# Reading a helical minibinder against a ThiS family protein, change by change

The target is a ThiS family protein from an unclassified member of the Methanoregulaceae. Every structure and binding outcome below was computed by prediction, and none was measured at the bench.

Target sequence: MKITVRMFGRFKQQFWDRKEVSVSEGATVMVALEEVISAFQEGRTTLFDDKGQVRNHIILMVNQKRISHAECGSVVLHDGDELAVLPPVAGG

Starting binder sequence: FTQKGLSALFDKVQDPEFAKGGRQYFRNARQEILNSEEYLSKEDREDLLDQLEYAYEIFLNRLKEYQ

The predicted pose of the binder on its target:
């Protein structure tokens, strides 16, 4: 199945703006994020901490609804879904 | 307007009560970011604006659902 991954802010420069990503049927958000970084080695340290969890202050949205980091392993994606990845913003 | 304000905004756009004042809230927030040259870098302002516009996209889609 295919989903659209959208990157925001400075992640656009580190990755891309948006990209159609092919994943297995029944893939979770975590699986999709792993697929994103499989093509871009530096991406792992940008998105994940040294424990393998999504870095603090990154906001994840599925079809424009925010999900928690704890849900990444259980939220199932479907064909045509949008996954948005929003970086923490430096400053205040 | 701050990073904390931006994070809270992604929650506010999900709230139907936000529909009444949301357009003005976005106008004010955008202007505040644009007026922040003295204390935010260009990169930080661009990041905030980009994410603000996404929150606005969500807001507009939620408005369609209420009609």
């Amino acid at each position: 199945m295919k989903i659209t991954v959208r990157m925001f802010g400075r992640f656009k420069q580190q990755f891309w703006d948006r990209k159609e990503v092919s994943v297995s049927e029944g893939a979770t958000v975590m699986v999709a994020l792993e697929e994103v970084i499989s093509a871009f080695q530096e991406g792992r340290t940008t998105l994940f901490d040294d424990k393998g969890q999504v870095r603090n202050h990154i906001i994840l949205m599925v079809n424009q609804k925010r999900i928690s980091h704890a849900e990444c392993g259980s939220v199932v994606l479907h064909d045509g879904d949008e996954l948005a990845v929003l970086p923490p913003v430096a400053g205040g | 307007f701050t990073q904390k304000g931006l994070s809270a905004l992604f929650d506010k756009v999900q709230d139907p009560e936000f529909a009444k004042g949301g357009r003005q809230y976005f106008r004010n927030a955008r202007q505040e970011i644009l007026n922040s040259e003295e204390y935010l870098s260009k990169e930080d302002r661009e990041d905030l604006l980009d994410q603000l516009e996404y929150a606005y996209e969500i807001f507009l889609n939620r408005l369609k659902e209420y009609q």

## How the starting design sits

The binder is a 67-residue minibinder that lays helix 1 and helix 3 against the target. On helix 3, Tyr54 packed across the target's strand residues Arg6, Phe8, Met61, Ala84 and Leu86, touched Gln64, and hydrogen-bonded to Glu82. On helix 1, Phe10 covered Ile59, Met61 and Leu86.

Charge framed this greasy middle. The binder's Asp44 and Asp47 paired with the target's Arg10, Asp50 with Lys12, Glu57 with Arg6, and Asp11 with Arg66. Gln3 and Leu48 rested against the target's late loop around Val89.

## The strand face and the Gln64 edge

The first round changed Phe10 to His, Gln14 to Asn, Leu48 to Phe and Tyr54 to Trp. Phe10 and Tyr54 sat on the strands as described, Gln14 hydrogen-bonded to the backbone of Gln64, and Leu48 packed on Val89. With these four changes, the predicted affinity of the binder for the target fell. The new residues kept the old packing, but Trp54 no longer hydrogen-bonded to Glu82, and the unchanged Glu57 lost Arg6 and Gln64. Those lost polar contacts may explain the drop, though the changes can't be separated.

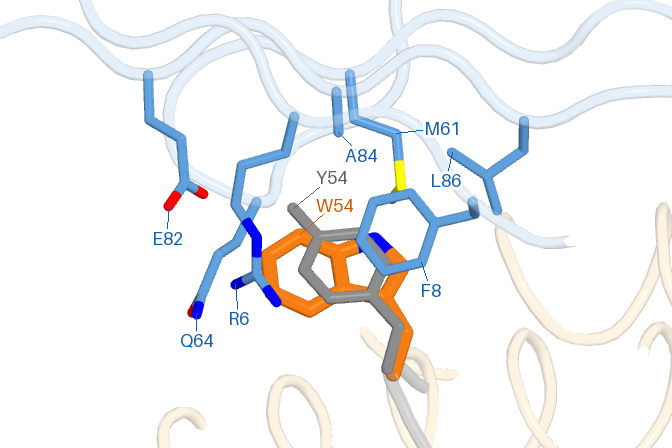
Tyr54 to Trp, with the old side chain in gray, the new one in orange and target residues Arg6, Phe8, Met61, Gln64, Glu82, Ala84 and Leu86 in blue. In every panel, a dashed line is a polar contact in that particular model; the text goes by what most predictions agree on, which may be fewer bonds.

The next round went back to the parent sequence and tried Gln3 to Tyr, Gln14 to Asp and Glu38 to Asp. Gln3 packed on Pro88 and Val89, Gln14 held the Gln64 backbone, and Glu38 had no steady contact. With this trio, the binder was predicted to grip the target about the same. Tyr3 moved its packing to His57, while Asp14 lost its hydrogen bond. The new packing may have offset that loss. The parent stayed as it was.

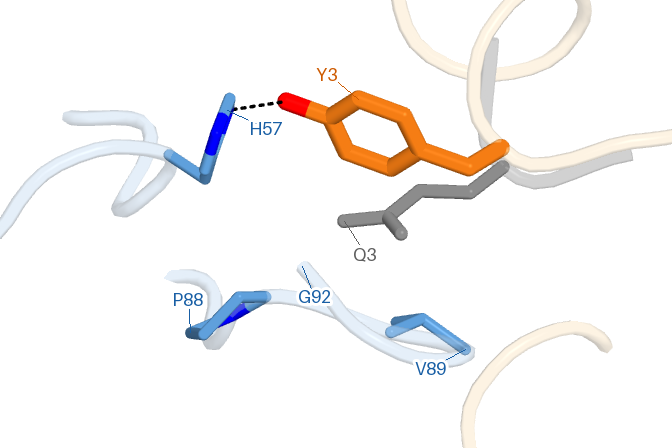
Gln3 to Tyr, shown with target residues His57, Pro88, Val89 and Gly92.

Then came Glu57 to Ile with Asn61 to Ser. Glu57 made a salt bridge to Arg6 and a hydrogen bond to Gln64, and Asn61 also hydrogen-bonded to Gln64. The binder carrying both changes was predicted to underperform the parent sequence. Ile57 and Ser61 merely grazed Gln64. Isoleucine has no charge to offer Arg6, which is a likely part of the loss. Neither change was kept.

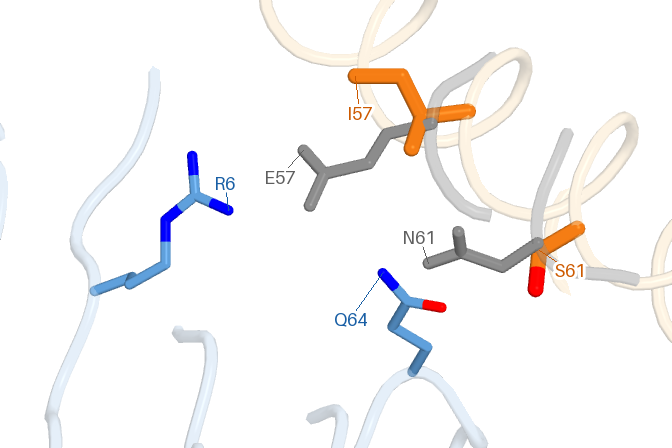
Glu57 to Ile and Asn61 to Ser, shown with target residues Arg6 and Gln64.

## Around Tyr54

This round made one change, Tyr54 to Ile, at the residue that spanned the strand face and reached Glu82. For this variant, predicted affinity dropped sharply relative to the parent sequence. The model could not place the complex with confidence, so there are no new contacts to read. Because the change stood alone, the loss belongs to it. Isoleucine is smaller and has neither an aromatic ring nor a hydroxyl, so it probably can't replace what tyrosine did there.

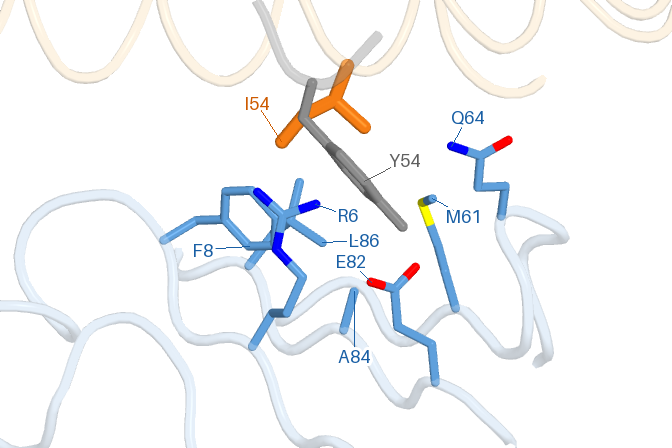
Tyr54 to Ile, shown with target residues Arg6, Phe8, Met61, Gln64, Glu82, Ala84 and Leu86.

From the same parent, the following round combined Gln3 to Val, Leu48 to Val, Tyr54 to Asp and Glu57 to Asp. The first two positions touched the Val89 loop, Tyr54 the strands, and Glu57 Arg6 and Gln64. The four-change variant's predicted affinity decreased by a wide margin. Again the placement was too uncertain to interpret. A small, charged aspartate is a poor match for the greasy surface under Tyr54, but the other changes may share the blame.

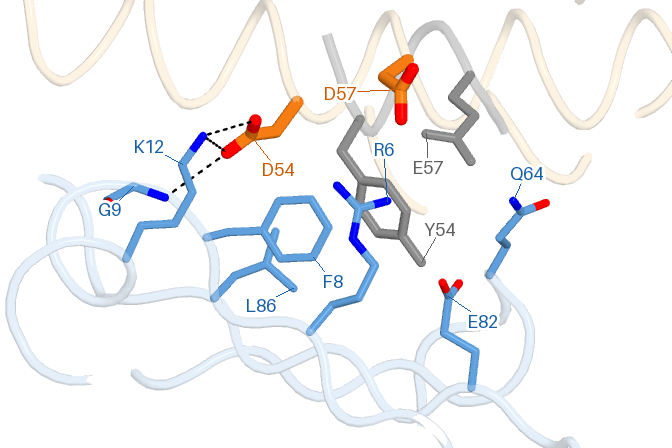
Tyr54 to Asp and Glu57 to Asp, shown with target residues Arg6, Phe8, Gly9, Lys12, Gln64, Glu82 and Leu86.

Next were Asp50 to Trp, Tyr54 to Lys and Ile58 to Leu. Asp50 paired with Lys12 and hydrogen-bonded to the Gly9 backbone, while Ile58 packed on Gln64. With these changes, the binder's predicted affinity for the target fell heavily. No reliable pose emerged. Tryptophan can't supply the negative charge that faced Lys12, which is one plausible cause among the three changes.

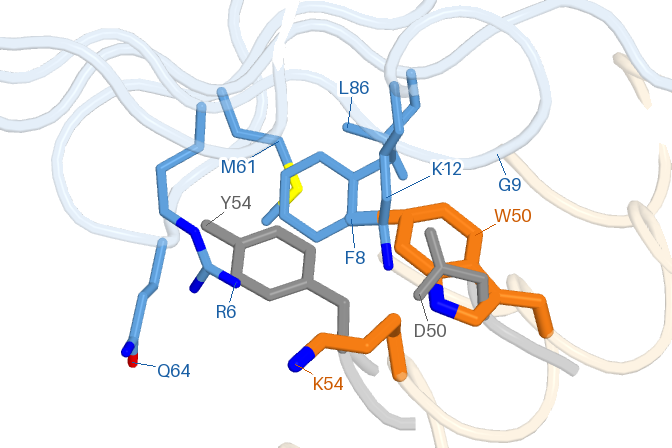
Tyr54 to Lys and Asp50 to Trp, shown with target residues Arg6, Phe8, Gly9, Lys12, Met61, Gln64 and Leu86.

Another round from the unchanged parent took Phe10 to Gln, Leu48 to Phe and Tyr54 to Leu. All three parent residues packed on the target, Phe10 and Tyr54 on the strands and Leu48 on Val89. With this set, the binder was predicted to grip the target far worse. The contacts could not be resolved. Polar glutamine suits the strand patch less well than phenylalanine, and that may have added to the loss of the tyrosine.

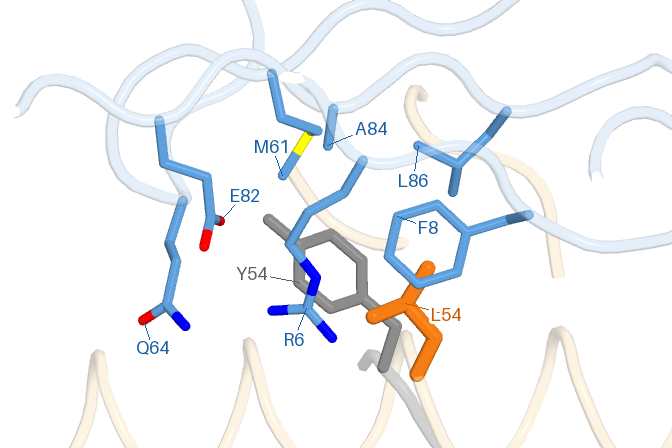
Tyr54 to Leu, with the variant laid onto the earlier design's pose, near target residues Arg6, Phe8, Met61, Gln64, Glu82, Ala84 and Leu86.

## The Arg66 side and the Leu86 to Val89 stretch

Here the changes were Ser7 to Ala, Glu43 to Leu and Arg62 to Asn. Ser7 hydrogen-bonded to Arg66, while Glu43 and Arg62 only skimmed Arg10 and Lys65. The binder carrying them was predicted to match the parent sequence in binding the target. Ala7 lightly touched Ile59 and Arg66, and the other two made no steady contact. The original contacts there were probably worth little. The parent was left alone.

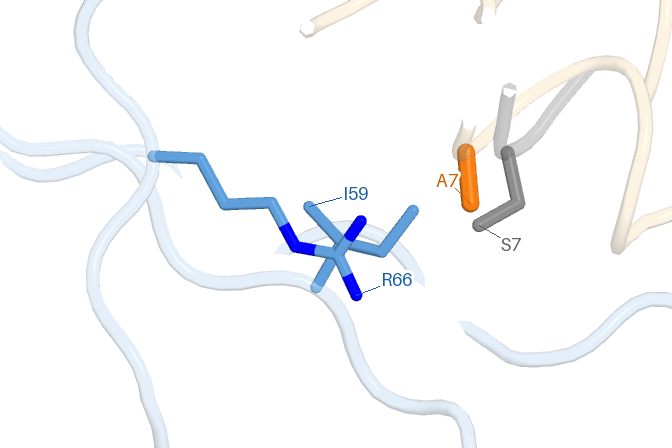
Ser7 to Ala, shown with target residues Ile59 and Arg66.

The next pair was Gly5 to Glu and Gln51 to Met. Gly5 touched nothing steadily, and Gln51 packed on Leu86 and hydrogen-bonded to the Pro87 backbone. For this variant, predicted affinity increased relative to the parent sequence. Met51 gave up that hydrogen bond but packed on Leu86, Pro87 and Val89, while Glu5 still made no steady contact. Methionine's greasy side chain likely suits this stretch, though the pair was never split. Both changes were carried forward.

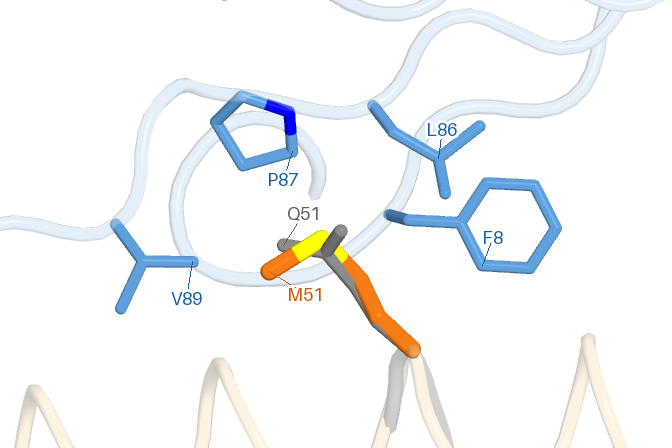
Gln51 to Met, shown with target residues Phe8, Leu86, Pro87 and Val89.

On that new parent, a round tried Gln3 to Ala, Asp44 to Pro, Asp47 to Glu and Tyr54 to Lys. Gln3 now packed on His57 and Val89, Asp44 skimmed Ala90 and Gly91, Asp47 held Gly9 and Arg10, and Tyr54 sat as before. The variant's predicted affinity decreased greatly. No contacts could be trusted. Proline tends to disrupt a helix, and lysine is a poor stand-in for tyrosine's ring, so several causes are possible.

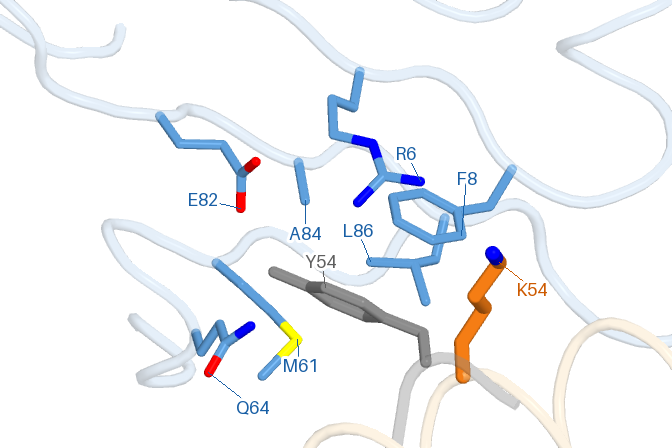
Tyr54 to Lys, shown with target residues Arg6, Phe8, Met61, Gln64, Glu82, Ala84 and Leu86.

## Helix 1 and residues away from the contact

This round brought Thr2 to Ser, Ser7 to Ile, Glu43 to Gln and Glu53 to Asp. Thr2 brushed Gly92, Ser7 hydrogen-bonded to Arg66 through both backbone and side chain, and the two glutamates had no steady contact. With the four changes, the binder's predicted affinity for the target rose. Ile7 packed on Ile59 and Arg66, and Gln43 packed on Arg10, although Gln3 lost its packing on Val89. The added greasy contact at Ile59 is a reasonable explanation. All four changes joined the parent.

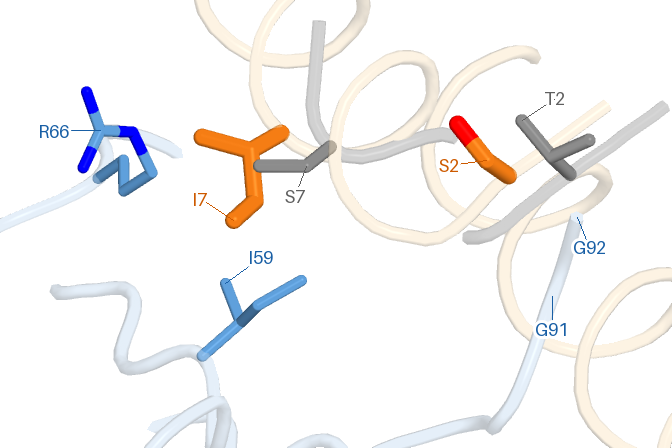
Ser7 to Ile and Thr2 to Ser, shown with target residues Ile59, Arg66, Gly91 and Gly92.

A single change followed, Tyr66 to Trp, near the end of helix 3, where the tyrosine had no steady contact with the target. With Trp66, the binder was predicted to grip the target better. The tryptophan didn't touch the target steadily either, so the contacts leave the gain unexplained. It was kept.

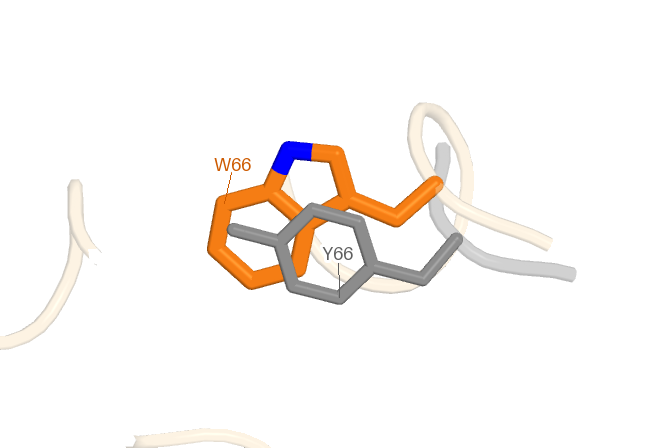
Tyr66 to Trp, with no target residue close enough to be drawn.

Next came Phe10 to Leu, Gln14 to Asn, Leu40 to Lys and Leu48 to Met. Phe10 packed on Ile59, Met61 and Leu86, Gln14 held the Gln64 backbone, Leu40 grazed Gly91, and Leu48 packed on Val89. The binder with these changes was predicted to outperform the parent sequence. Leu10 kept Ile59 and Met61, Asn14 kept its hydrogen bond, and Met48 stayed on Val89, while Lys40 made no steady contact. Elsewhere, the binder's Phe1, Ser36 and Glu38 all gained contact with Gly92. That firmer hold on the target's tail may account for the gain. All four changes were carried forward.

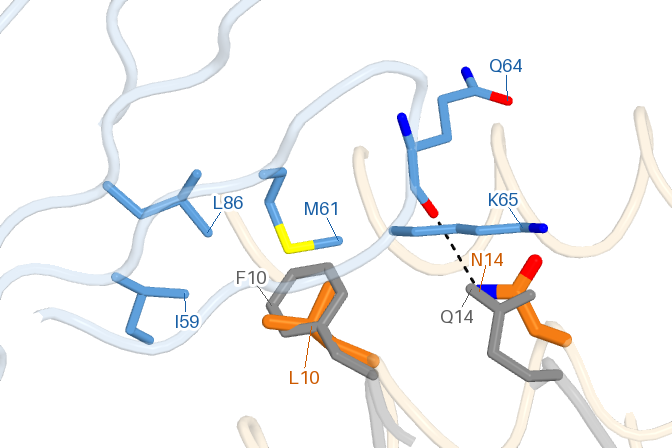
Phe10 to Leu and Gln14 to Asn, shown with target residues Ile59, Met61, Gln64, Lys65 and Leu86.

## The Gly92 tail and its surroundings

The new parent was then given Phe1 to Val, Glu57 to Val and Ile58 to Phe. Phe1 shared a backbone hydrogen bond with Gly92, Glu57 bridged to Arg6 with like-charged Glu82 close by, and Ile58 packed on Gln64. For this variant, predicted affinity fell steeply relative to the parent sequence. Phe58 added Met61 to its packing, but Val1 and Val57 had no steady contact, and Asn14, Ser36 and Glu38 lost theirs. Uncharged valine can't pair with Arg6, which probably contributed.

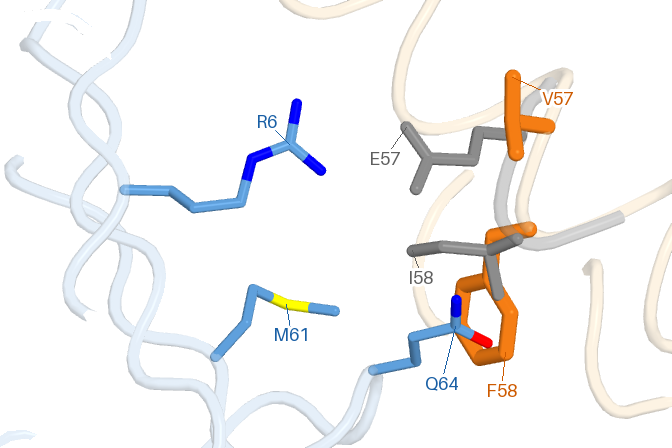
Ile58 to Phe and Glu57 to Val, shown with target residues Arg6, Met61 and Gln64.

The same parent next received Gln3 to Tyr, Asp50 to Asn and Tyr54 to Leu. Gln3 hydrogen-bonded to the backbones of His57 and Val89, Asp50 held Gly9 and Lys12, and Tyr54 spanned the strands and reached Glu82. The variant's predicted affinity decreased. Tyr3 kept the His57 bond and packed on Ile59, and Asn50 kept Gly9 but lost the salt bridge to Lys12. Leu54 packed only on Phe8 and Leu86, and the Gly92 contacts disappeared. Leucine's smaller reach is a likely factor, not an isolated one.

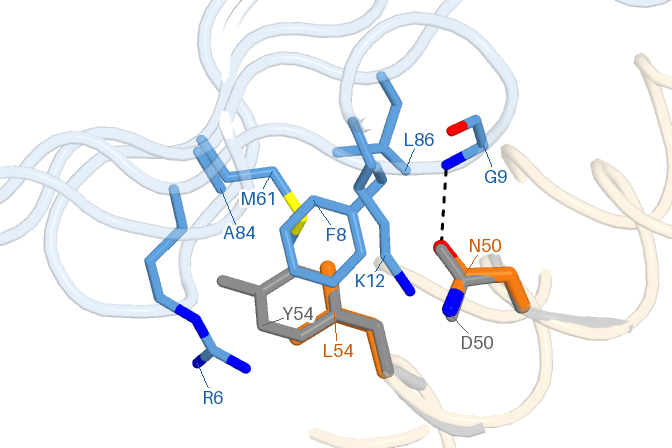
Tyr54 to Leu and Asp50 to Asn, shown with target residues Arg6, Phe8, Gly9, Lys12, Met61, Ala84 and Leu86.

Another round changed Leu6 to Phe, Glu38 to Ser and Lys42 to Glu. Leu6 barely met Ile59, Glu38 packed on Gly92, and Lys42 touched nothing steadily. With these changes, the predicted affinity of the binder for the target rose. Phe6 packed on Ile59 and Leu86, and Ser38 hydrogen-bonded to Gly92 through both backbone and side chain, while Glu42 stayed clear of the target. Phe1 lost its Gly92 bond and Asp11 its salt bridge to Arg66. The larger greasy surface of Phe6 may have outweighed those losses. All three changes were kept.

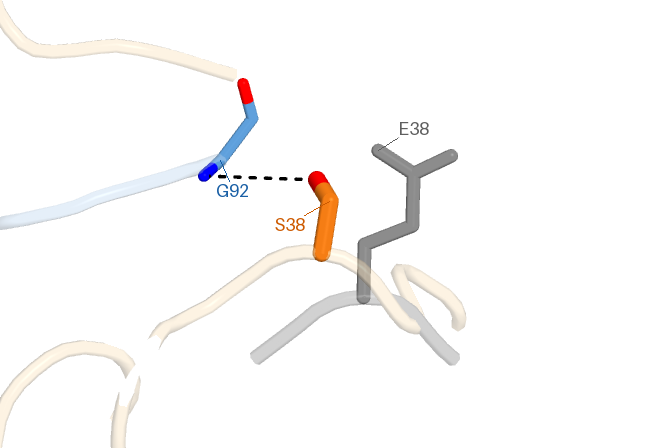
Glu38 to Ser, shown with target residue Gly92.

The parent then took Phe1 to Leu, Gln3 to Met, Met48 to Asn and Met51 to Tyr. Phe1 brushed Gly91 and Gly92, Gln3 hydrogen-bonded to the His57 and Val89 backbones, Met48 packed on Val89, and Met51 covered Leu86, Pro87 and Val89. With this set, the binder was predicted to grip the target much worse. Tyr51 kept its packing and bonded to the Pro87 backbone, but Met3 lost both hydrogen bonds, Asn48 swapped its packing for the Ala90 backbone, and Ser38 lost its Gly92 bonds. Methionine can't replace glutamine's side-chain hydrogen bonds, which may be part of the cost.

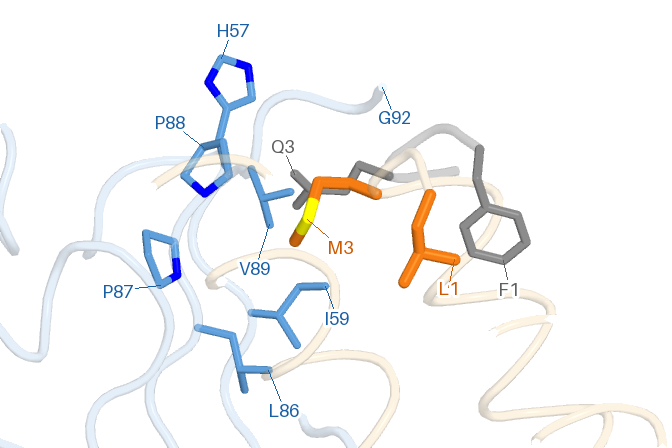
Gln3 to Met and Phe1 to Leu, shown with target residues His57, Ile59, Leu86, Pro87, Pro88, Val89 and Gly92.

The best design overall was therefore the parent from the round that added Phe6, Ser38 and Glu42. Its predicted binding is far better than the starting design's.

Final binder sequence: FSQKEFIALLDKVNDPEFAKGGRQYFRNARQEILNSESYKSEQDREDMLDMLDYAYEIFLNRLKEWQ

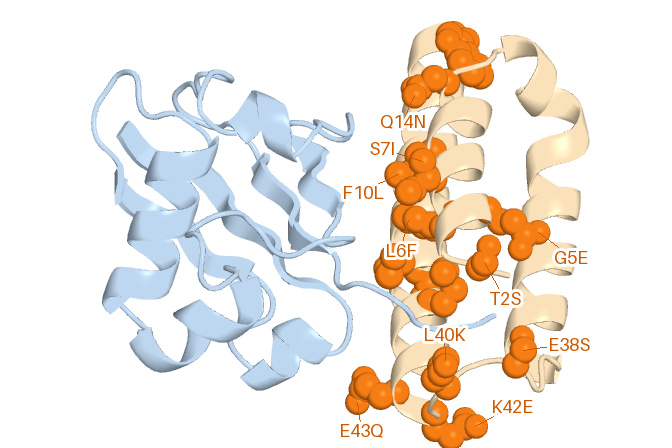
The whole final complex, with the target in pale blue, the binder in pale orange and the side chains that differ from the start as orange spheres.

## What this target wants from a binder

The predictions favor a tyrosine at binder position 54, over the target's Arg6, Phe8, Met61, Ala84 and Leu86. No replacement there improved the prediction. Only isoleucine was tested alone, but it was enough to cause a large loss.

Around that tyrosine, they favor greasy side chains. Phe6, Ile7 and Leu10 serve the Ile59, Met61 and Leu86 region, and Met48 and Met51 serve the stretch from Leu86 to Val89. Each arrived with other changes, so its own share is uncertain. Polar replacements at positions 10 and 48 appeared only in sets that did worse.

At the rim, the predictions favor acids facing the target's bases: Asp44 and Asp47 for Arg10, Asp50 for Lys12, and Glu57 for Arg6. Sets that removed the charge at 50 or 57 did worse, as did one that shortened Glu57 to Asp, though always in company. Gln3 is best left able to hydrogen-bond to the His57 and Val89 backbones, although tyrosine was tolerated there in one early set. Ser38 looks useful for holding Gly92.

The things to avoid are small, charged or merely aliphatic side chains at 54, and uncharged ones at 57. Trp66 is a reminder that a predicted gain can come without any visible contact to explain it.